# A minibinder against a Spirosomataceae helix-turn-helix protein

A single tryptophan sits among the glutamate-rich strands of our target, a helix-turn-helix protein from Spirosomataceae. The site spans these strands and a neighboring helix.

Target: MKSKKDLIVDAQPVKEKSVIKLIVEGEEGSLWGRVEYENNLIVDEADSIEQLQKQMRQLLSDFHDLDSKSYEFVIEFDLTAFFIEFDFLKMTKIAELSGLNGSLVRQYATGKKHPSAKQAEKIENAVKQLAQQLSNVHIYAR

Starting binder, 83 residues: MKRKRKYFKIESKEDILEALEELVADYREAESFEERRAIIEEVKDVFEAALENGIPIPSPEELMAVGLGGAASARNEVRRMLQ

Predicted complex (target, then binder):
């Protein structure tokens, strides 16, 4: 039997509707994304998540011949990137929904401080709760 | 933790690939955004040095062999070579 390295051809092929994690970090109005794909590092920068995803899909196609229809991104934001992308959200309202101090949330958004896993979970839960509330809204035309 | 900037002497394609292999390993070990961003600037330095010295950019297949499956700097240089 050959060594385990001789069997690397069996490593994790991409299947239809596979999921690829896209980690996004923010800096001064820019979004930096990274993907690890089959032991390869893919990195790019853009001003929006839409453009960043487009660029990442192109890199995966160019380097790995990966059909963009064969996968979806699961996007993980740091808080700086989150508030760059969702700049229409009021930080004070997100803080209130999260049970956190508004000044502290602003420090997370600028990168001056980093949240603990528990603090990040509180913010994520608040954002998800807001999304569900919005999905139930009906707008009446009088 | 602050990372000391690495500089690589780039005089051949093998020099490029050796530098990139080290930087990809460093990137995977990095624990902060600051470190990762610093390493990407060092990757750009490697490609800039190659360009300054007239050294051909490695093929996508060669880049993938050292673990670099796409970066803004590499993509820009590949795009330039095709034009």

Every structure and outcome here is computed, and none is confirmed by experiment. Mutations are always in the binder, and each candidate is built on, and compared with, the running best.

## Helix 3 and its partners

Problem. Binder M64 rests against target N40, F63 and H64, while A74 has no steady partner. M64Y with A74I: keep or toss?

Solution. Toss; predicted binding worsens. Y64 misses target F63, I74 finds no partner, and binder R75 leaves target L59. Reduced nonpolar contact may be the cost.

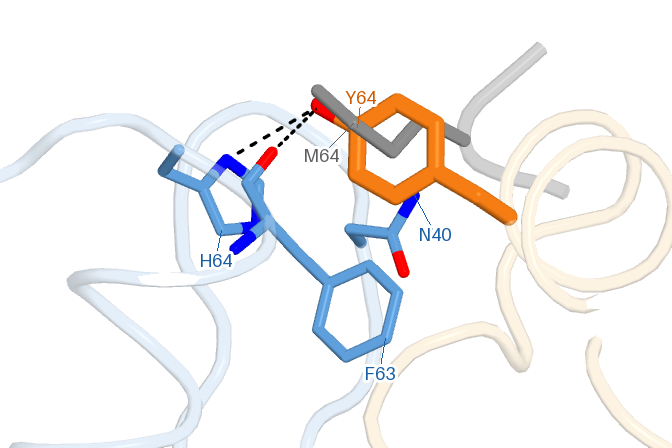
M64Y near target N40, F63 and H64, with the old side chain gray, the new one orange and target residues blue. Each close-up shows one of several predicted models, with close polar atoms joined by dashes; the text follows the consensus of the predictions, so the two can differ.

Problem. Binder R28 forms a salt bridge with target E36 and a hydrogen bond with N39's backbone. What's the verdict on R28E with M64Y?

Solution. Unfavorable: much weaker predicted binding. No reliable pose emerges, though a glutamate facing target E36 would plausibly be repelled.

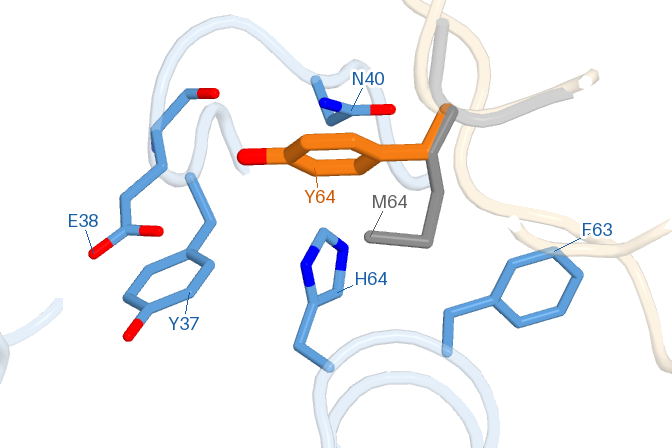
M64Y laid onto the earlier pose, near target N40, F63 and H64.

Problem. Binder E77 has no lasting contact. Should E77L with M64Y go into affinity maturation?

Solution. No; predicted binding falls sharply. L77 reaches target W32 and Y64 keeps the methionine's neighbors, but the binder shifts. Losing R28's salt bridge and other strand contacts may outweigh the gain.

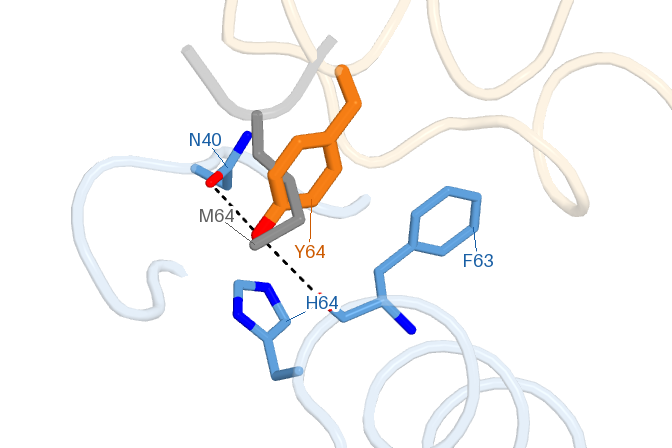
M64Y beside target N40, F63 and H64.

## The charged strands and adjoining loop

Problem. Binder F33 lies against target E25, E27 and W32; R36 pairs with target E25, and R28 with target E36. Is binding preserved with R28K, F33L and R36Q?

Solution. No, it is predicted to be greatly reduced. K28 and L33 only graze the target, and Q36 hydrogen-bonds to target R34. That is probably poor compensation for two salt bridges and an aromatic contact.

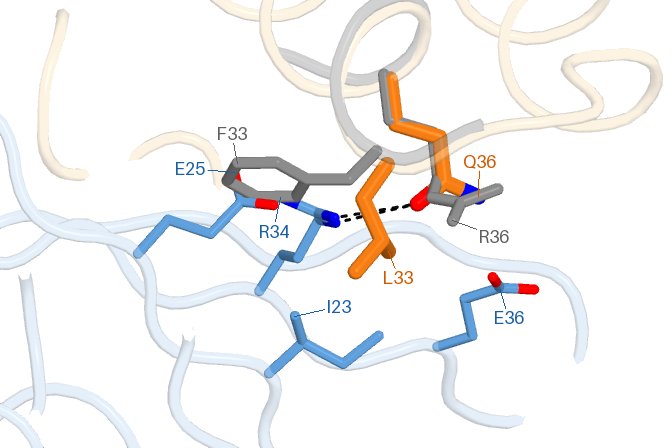
F33L and R36Q near target I23, E25, R34 and E36, with the old binder laid onto the new pose.

Problem. Neither F47 nor A74 of the binder steadily touches the target. Is the F47Y, A74I candidate worse than the running best?

Solution. No, it is predicted to bind better and becomes the running best. Y47 stays out of contact, but I74 meets target W32, and binder S73 hydrogen-bonds to target D44. Covering the tryptophan may help, although A74I made no such contact alongside M64Y.

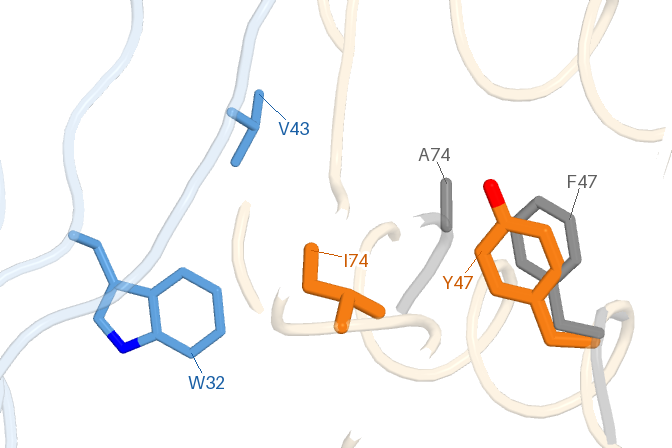
A74I and F47Y with target W32 and V43, the old binder laid onto the new pose.

Problem. Binder L63 touches target F63, and G67 bonds backbone to backbone with target L41. L63Y with G67E: keep or toss?

Solution. Toss; modelled binding is far worse. The binder moves, and neither new residue holds a contact. Perhaps this close backbone approach needs glycine's small size.

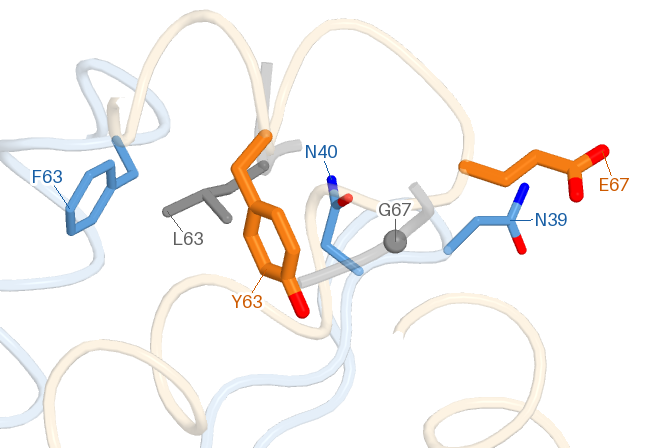
G67E and L63Y near target N39, N40 and F63.

Problem. Binder R28 and R36 still pair with target E36 and E25. What's the verdict on R28M with R36W?

Solution. Unfavorable: far weaker predicted binding, with no dependable pose to inspect. Removing two positive charges from opposite an acidic surface is a plausible cause.

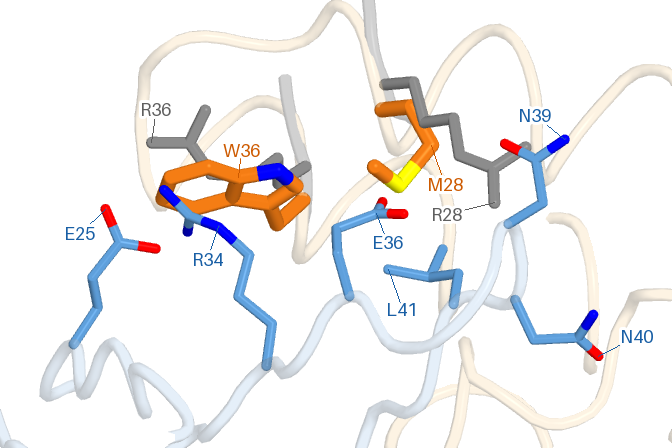
R28M and R36W laid onto the earlier pose, near target E25, R34, E36 and N39.

## Helix 4 and the surrounding contacts

Problem. Binder M64 touches target N40, F63 and H64, and E77 now sits near the like-charged target E45. Should M64Y with E77L go into maturation on this background?

Solution. Yes; predicted binding improves, giving a new running best. In a shifted pose, Y64 lies against target F63 and hydrogen-bonds to H64, while L77 covers target W32, probably also relieving charge repulsion. The same pair fared badly before F47Y and A74I, so its value depends on context.

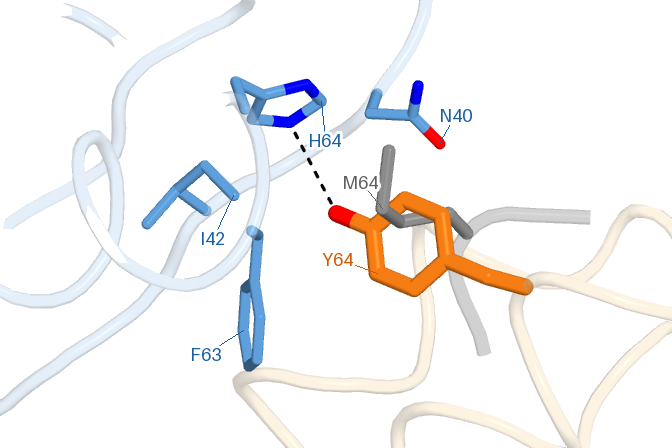
M64Y among target N40, I42, F63 and H64.

Problem. Binder G70's backbone bonds to target N40. Binder S73 bonds to the backbone of target L41 and V43 and nestles against I42 and V43. Is binding preserved with G70D and S73Q?

Solution. No, the predicted loss is large. D70 bonds to target L41's backbone, but Q73 reaches toward target F63 and H64, and binder Y64 loses H64. Glutamine may be too long for serine's place.

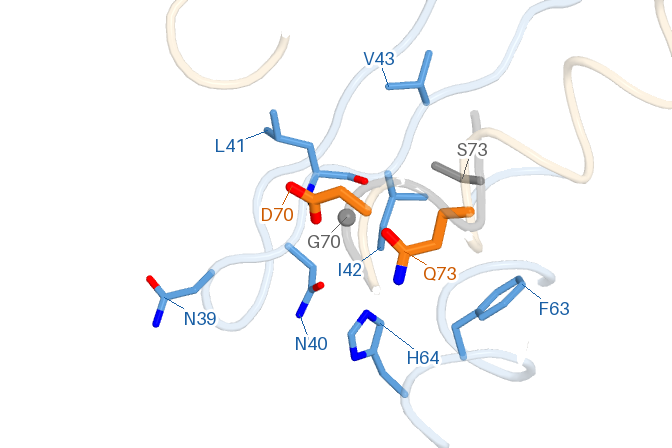
S73Q and G70D near target L41, I42, F63 and H64.

Problem. Binder R28 pairs with target E36 and leans on L41; binder N76 brushes target L59 and F63. Is the R28Q, N76S candidate worse than the running best?

Solution. Yes, far worse in the prediction. S76 only skims target F63, and neutral Q28 loses its partners, which may contribute.

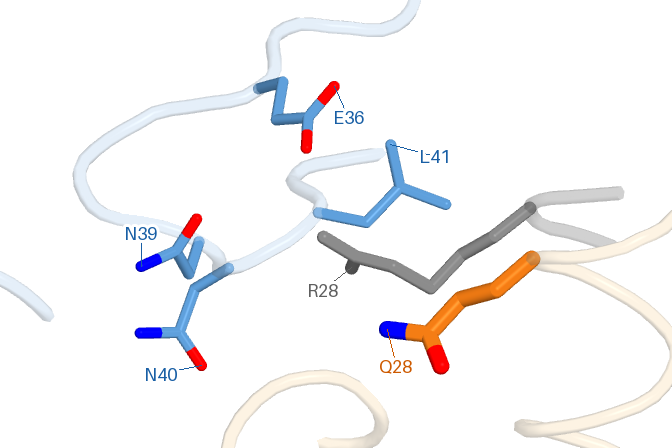
R28Q near target E36, N39 and L41.

Problem. Binder R36 pairs with target E25 despite the nearby positive R34, and binder R80 pairs with target D44. R36E with R80K: keep or toss?

Solution. Toss; computed binding drops steeply. Binder E36 pairs with target R34, and K80 with target E45, but the pose shifts and R28's bridge breaks. New salt bridges apparently need not replace old ones.

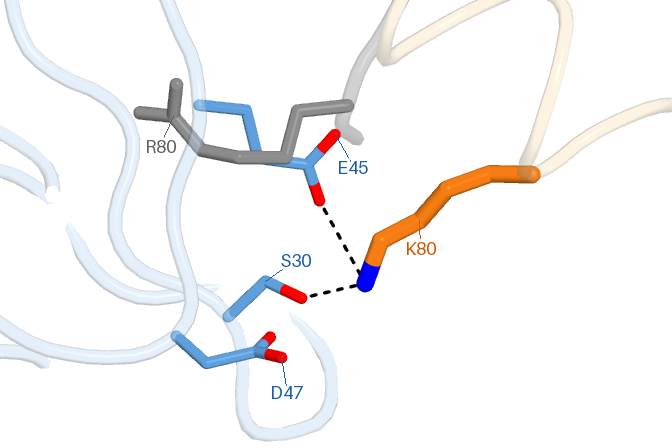
R80K near target S30, E45 and D47, with the old binder laid onto the new pose.

Problem. Binder F33 covers target E25, G26, E27 and W32, while R80 holds target D44. What's the verdict on F33Y with R80Y?

Solution. Unfavorable: much weaker predicted binding. The binder shifts, Y33 leaves target W32 and lies against E25 and H114, and Y80 has no steady partner. Either loss could explain it.

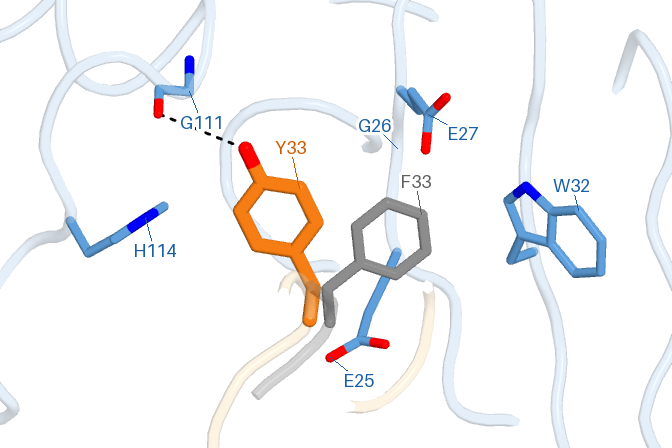
F33Y near target E25, E27, W32 and H114.

Problem. Binder Y27 touches target L41 and V43, R28 holds target E36 and L41, and G70 bonds to target N40. Should Y27M, R28K and G70D go into maturation?

Solution. Yes; predicted binding strengthens, and this becomes the running best. M27 keeps target L41, while D70 hydrogen-bonds to target N40 and L41's backbone. K28 merely brushes target N39, so the bridge to E36 is dispensable here. D70 may compensate, but no mutation is tested alone.

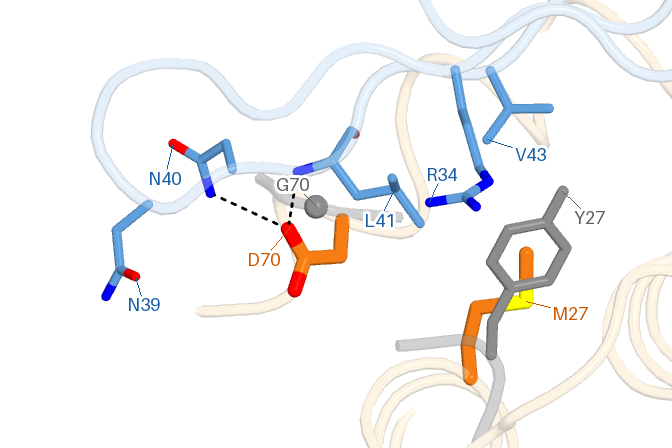
G70D and Y27M near target N40, L41 and V43.

## Between the strand edge and F63

Problem. Binder P60 rests on target F63; binder S73 touches target I42 and bonds to V43's backbone. Is binding preserved with P60W and S73V?

Solution. No, predicted binding is much reduced. W60 still meets target F63, and V73 touches target I42, L59 and F63. Valine lacks a hydroxyl, and the extra packing may not repay the lost hydrogen bond.

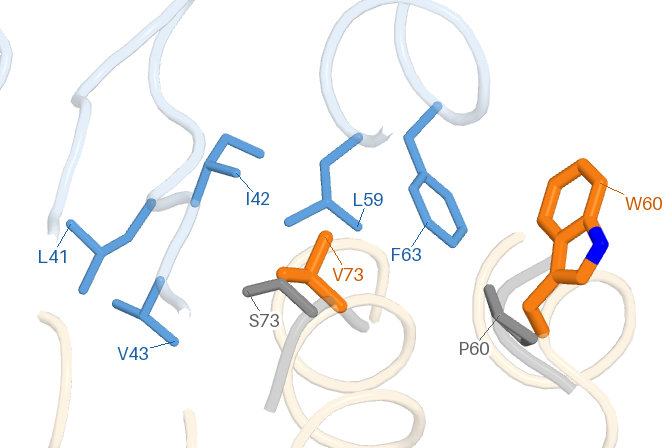
S73V and P60W near target I42, V43, L59 and F63.

Problem. Binder R36 still pairs with target E25, and S73 bonds to target V43. Is the R36F, S73T candidate worse than the running best?

Solution. Yes, far worse as modelled. F36 turns to target L41 and V43, abandoning the salt bridge. T73 touches target F63 and bonds to L41's backbone instead, so a hydroxyl alone may not reproduce serine's fit.

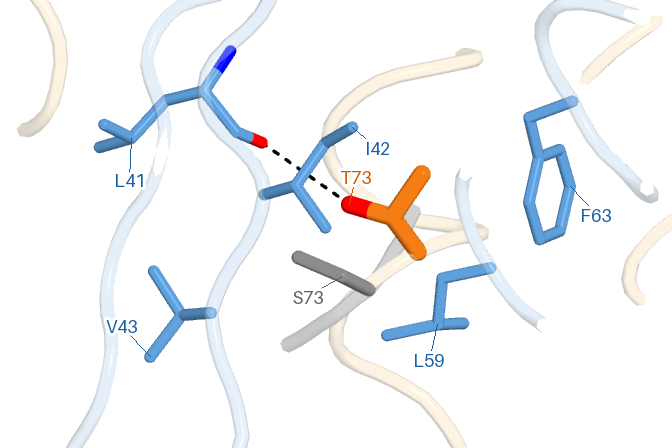
S73T near target L41, V43 and F63.

Problem. Binder P60 contacts target F63, and D70 grips target N40 and L41. P60K with D70N: keep or toss?

Solution. Toss; predicted binding worsens greatly. K60 retains target F63, while N70 keeps target N40 but releases L41. Either that release or the loss of proline's rigidity could be responsible.

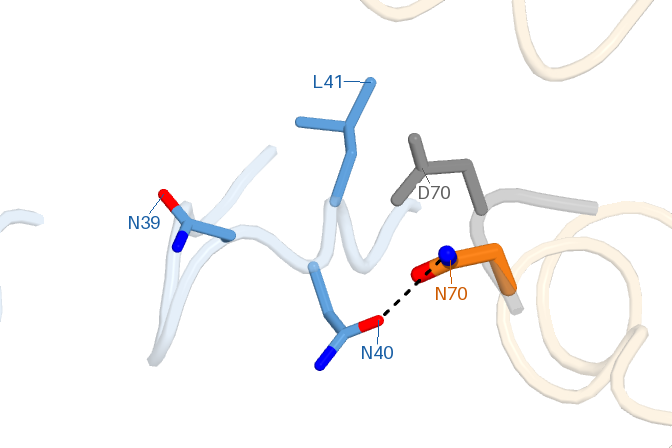
D70N near target N39, N40 and L41.

Problem. Binder G69 grazes target N40 and L41, while S73 holds target I42 and V43. What's the verdict on G69Y with S73I?

Solution. Unfavorable: far weaker predicted binding. Y69 meets target N40 and I73 meets target I42 and F63, but the V43 hydrogen bond goes, and binder P60 leaves F63. Added bulk seems a poor trade here.

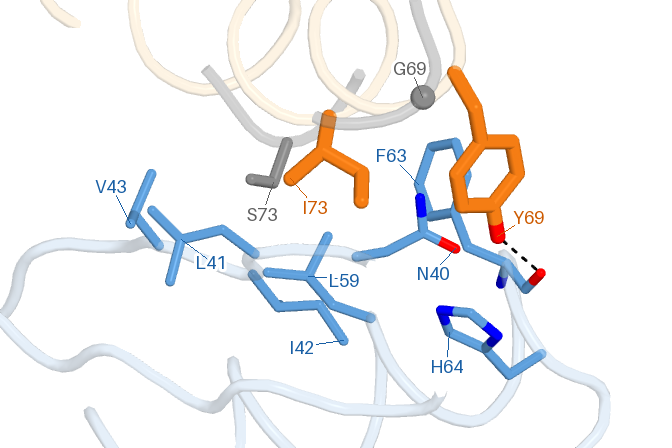
S73I and G69Y near target N40, I42, V43 and F63.

## The whole interface

The best design carries Y27M, R28K, F47Y, M64Y, G70D, A74I and E77L. It is predicted to bind far better than the start, with a confidently modelled interface.

Final binder: MKRKRKYFKIESKEDILEALEELVADMKEAESFEERRAIIEEVKDVYEAALENGIPIPSPEELYAVGLGDAASIRNLVRRMLQ

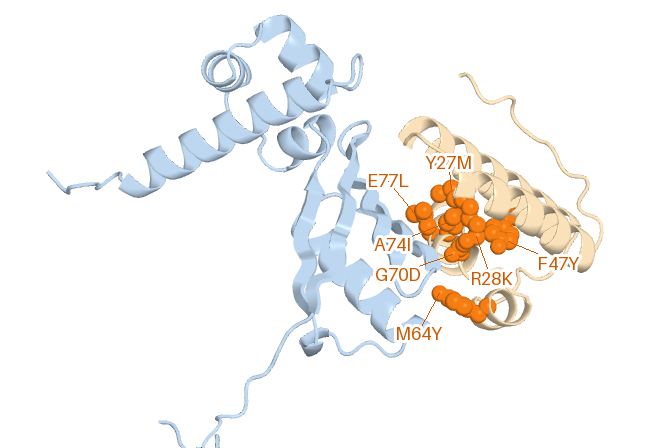
The final complex, with the target pale blue, the binder pale orange and side chains that differ from the start as orange spheres.

What does this target want? The predictions favor nonpolar cover for target W32 from binder F33, I40 and L77, and for target F63 from binder P60, Y64 and A72, with Y64 also hydrogen-bonding to target H64. They favor arginines at binder positions 36, 37 and 80, facing target E25, E27 and D44. Along the target's N40 to V43 stretch, they favor binder M27 for packing and the short, polar D70 and S73 for hydrogen bonds.

They disfavor candidates that enlarge binder S73, G67 or G69, or replace F33, R36, P60 or R80. Because mutations always come in groups, these preferences are inferences, and each may change with the surrounding sequence.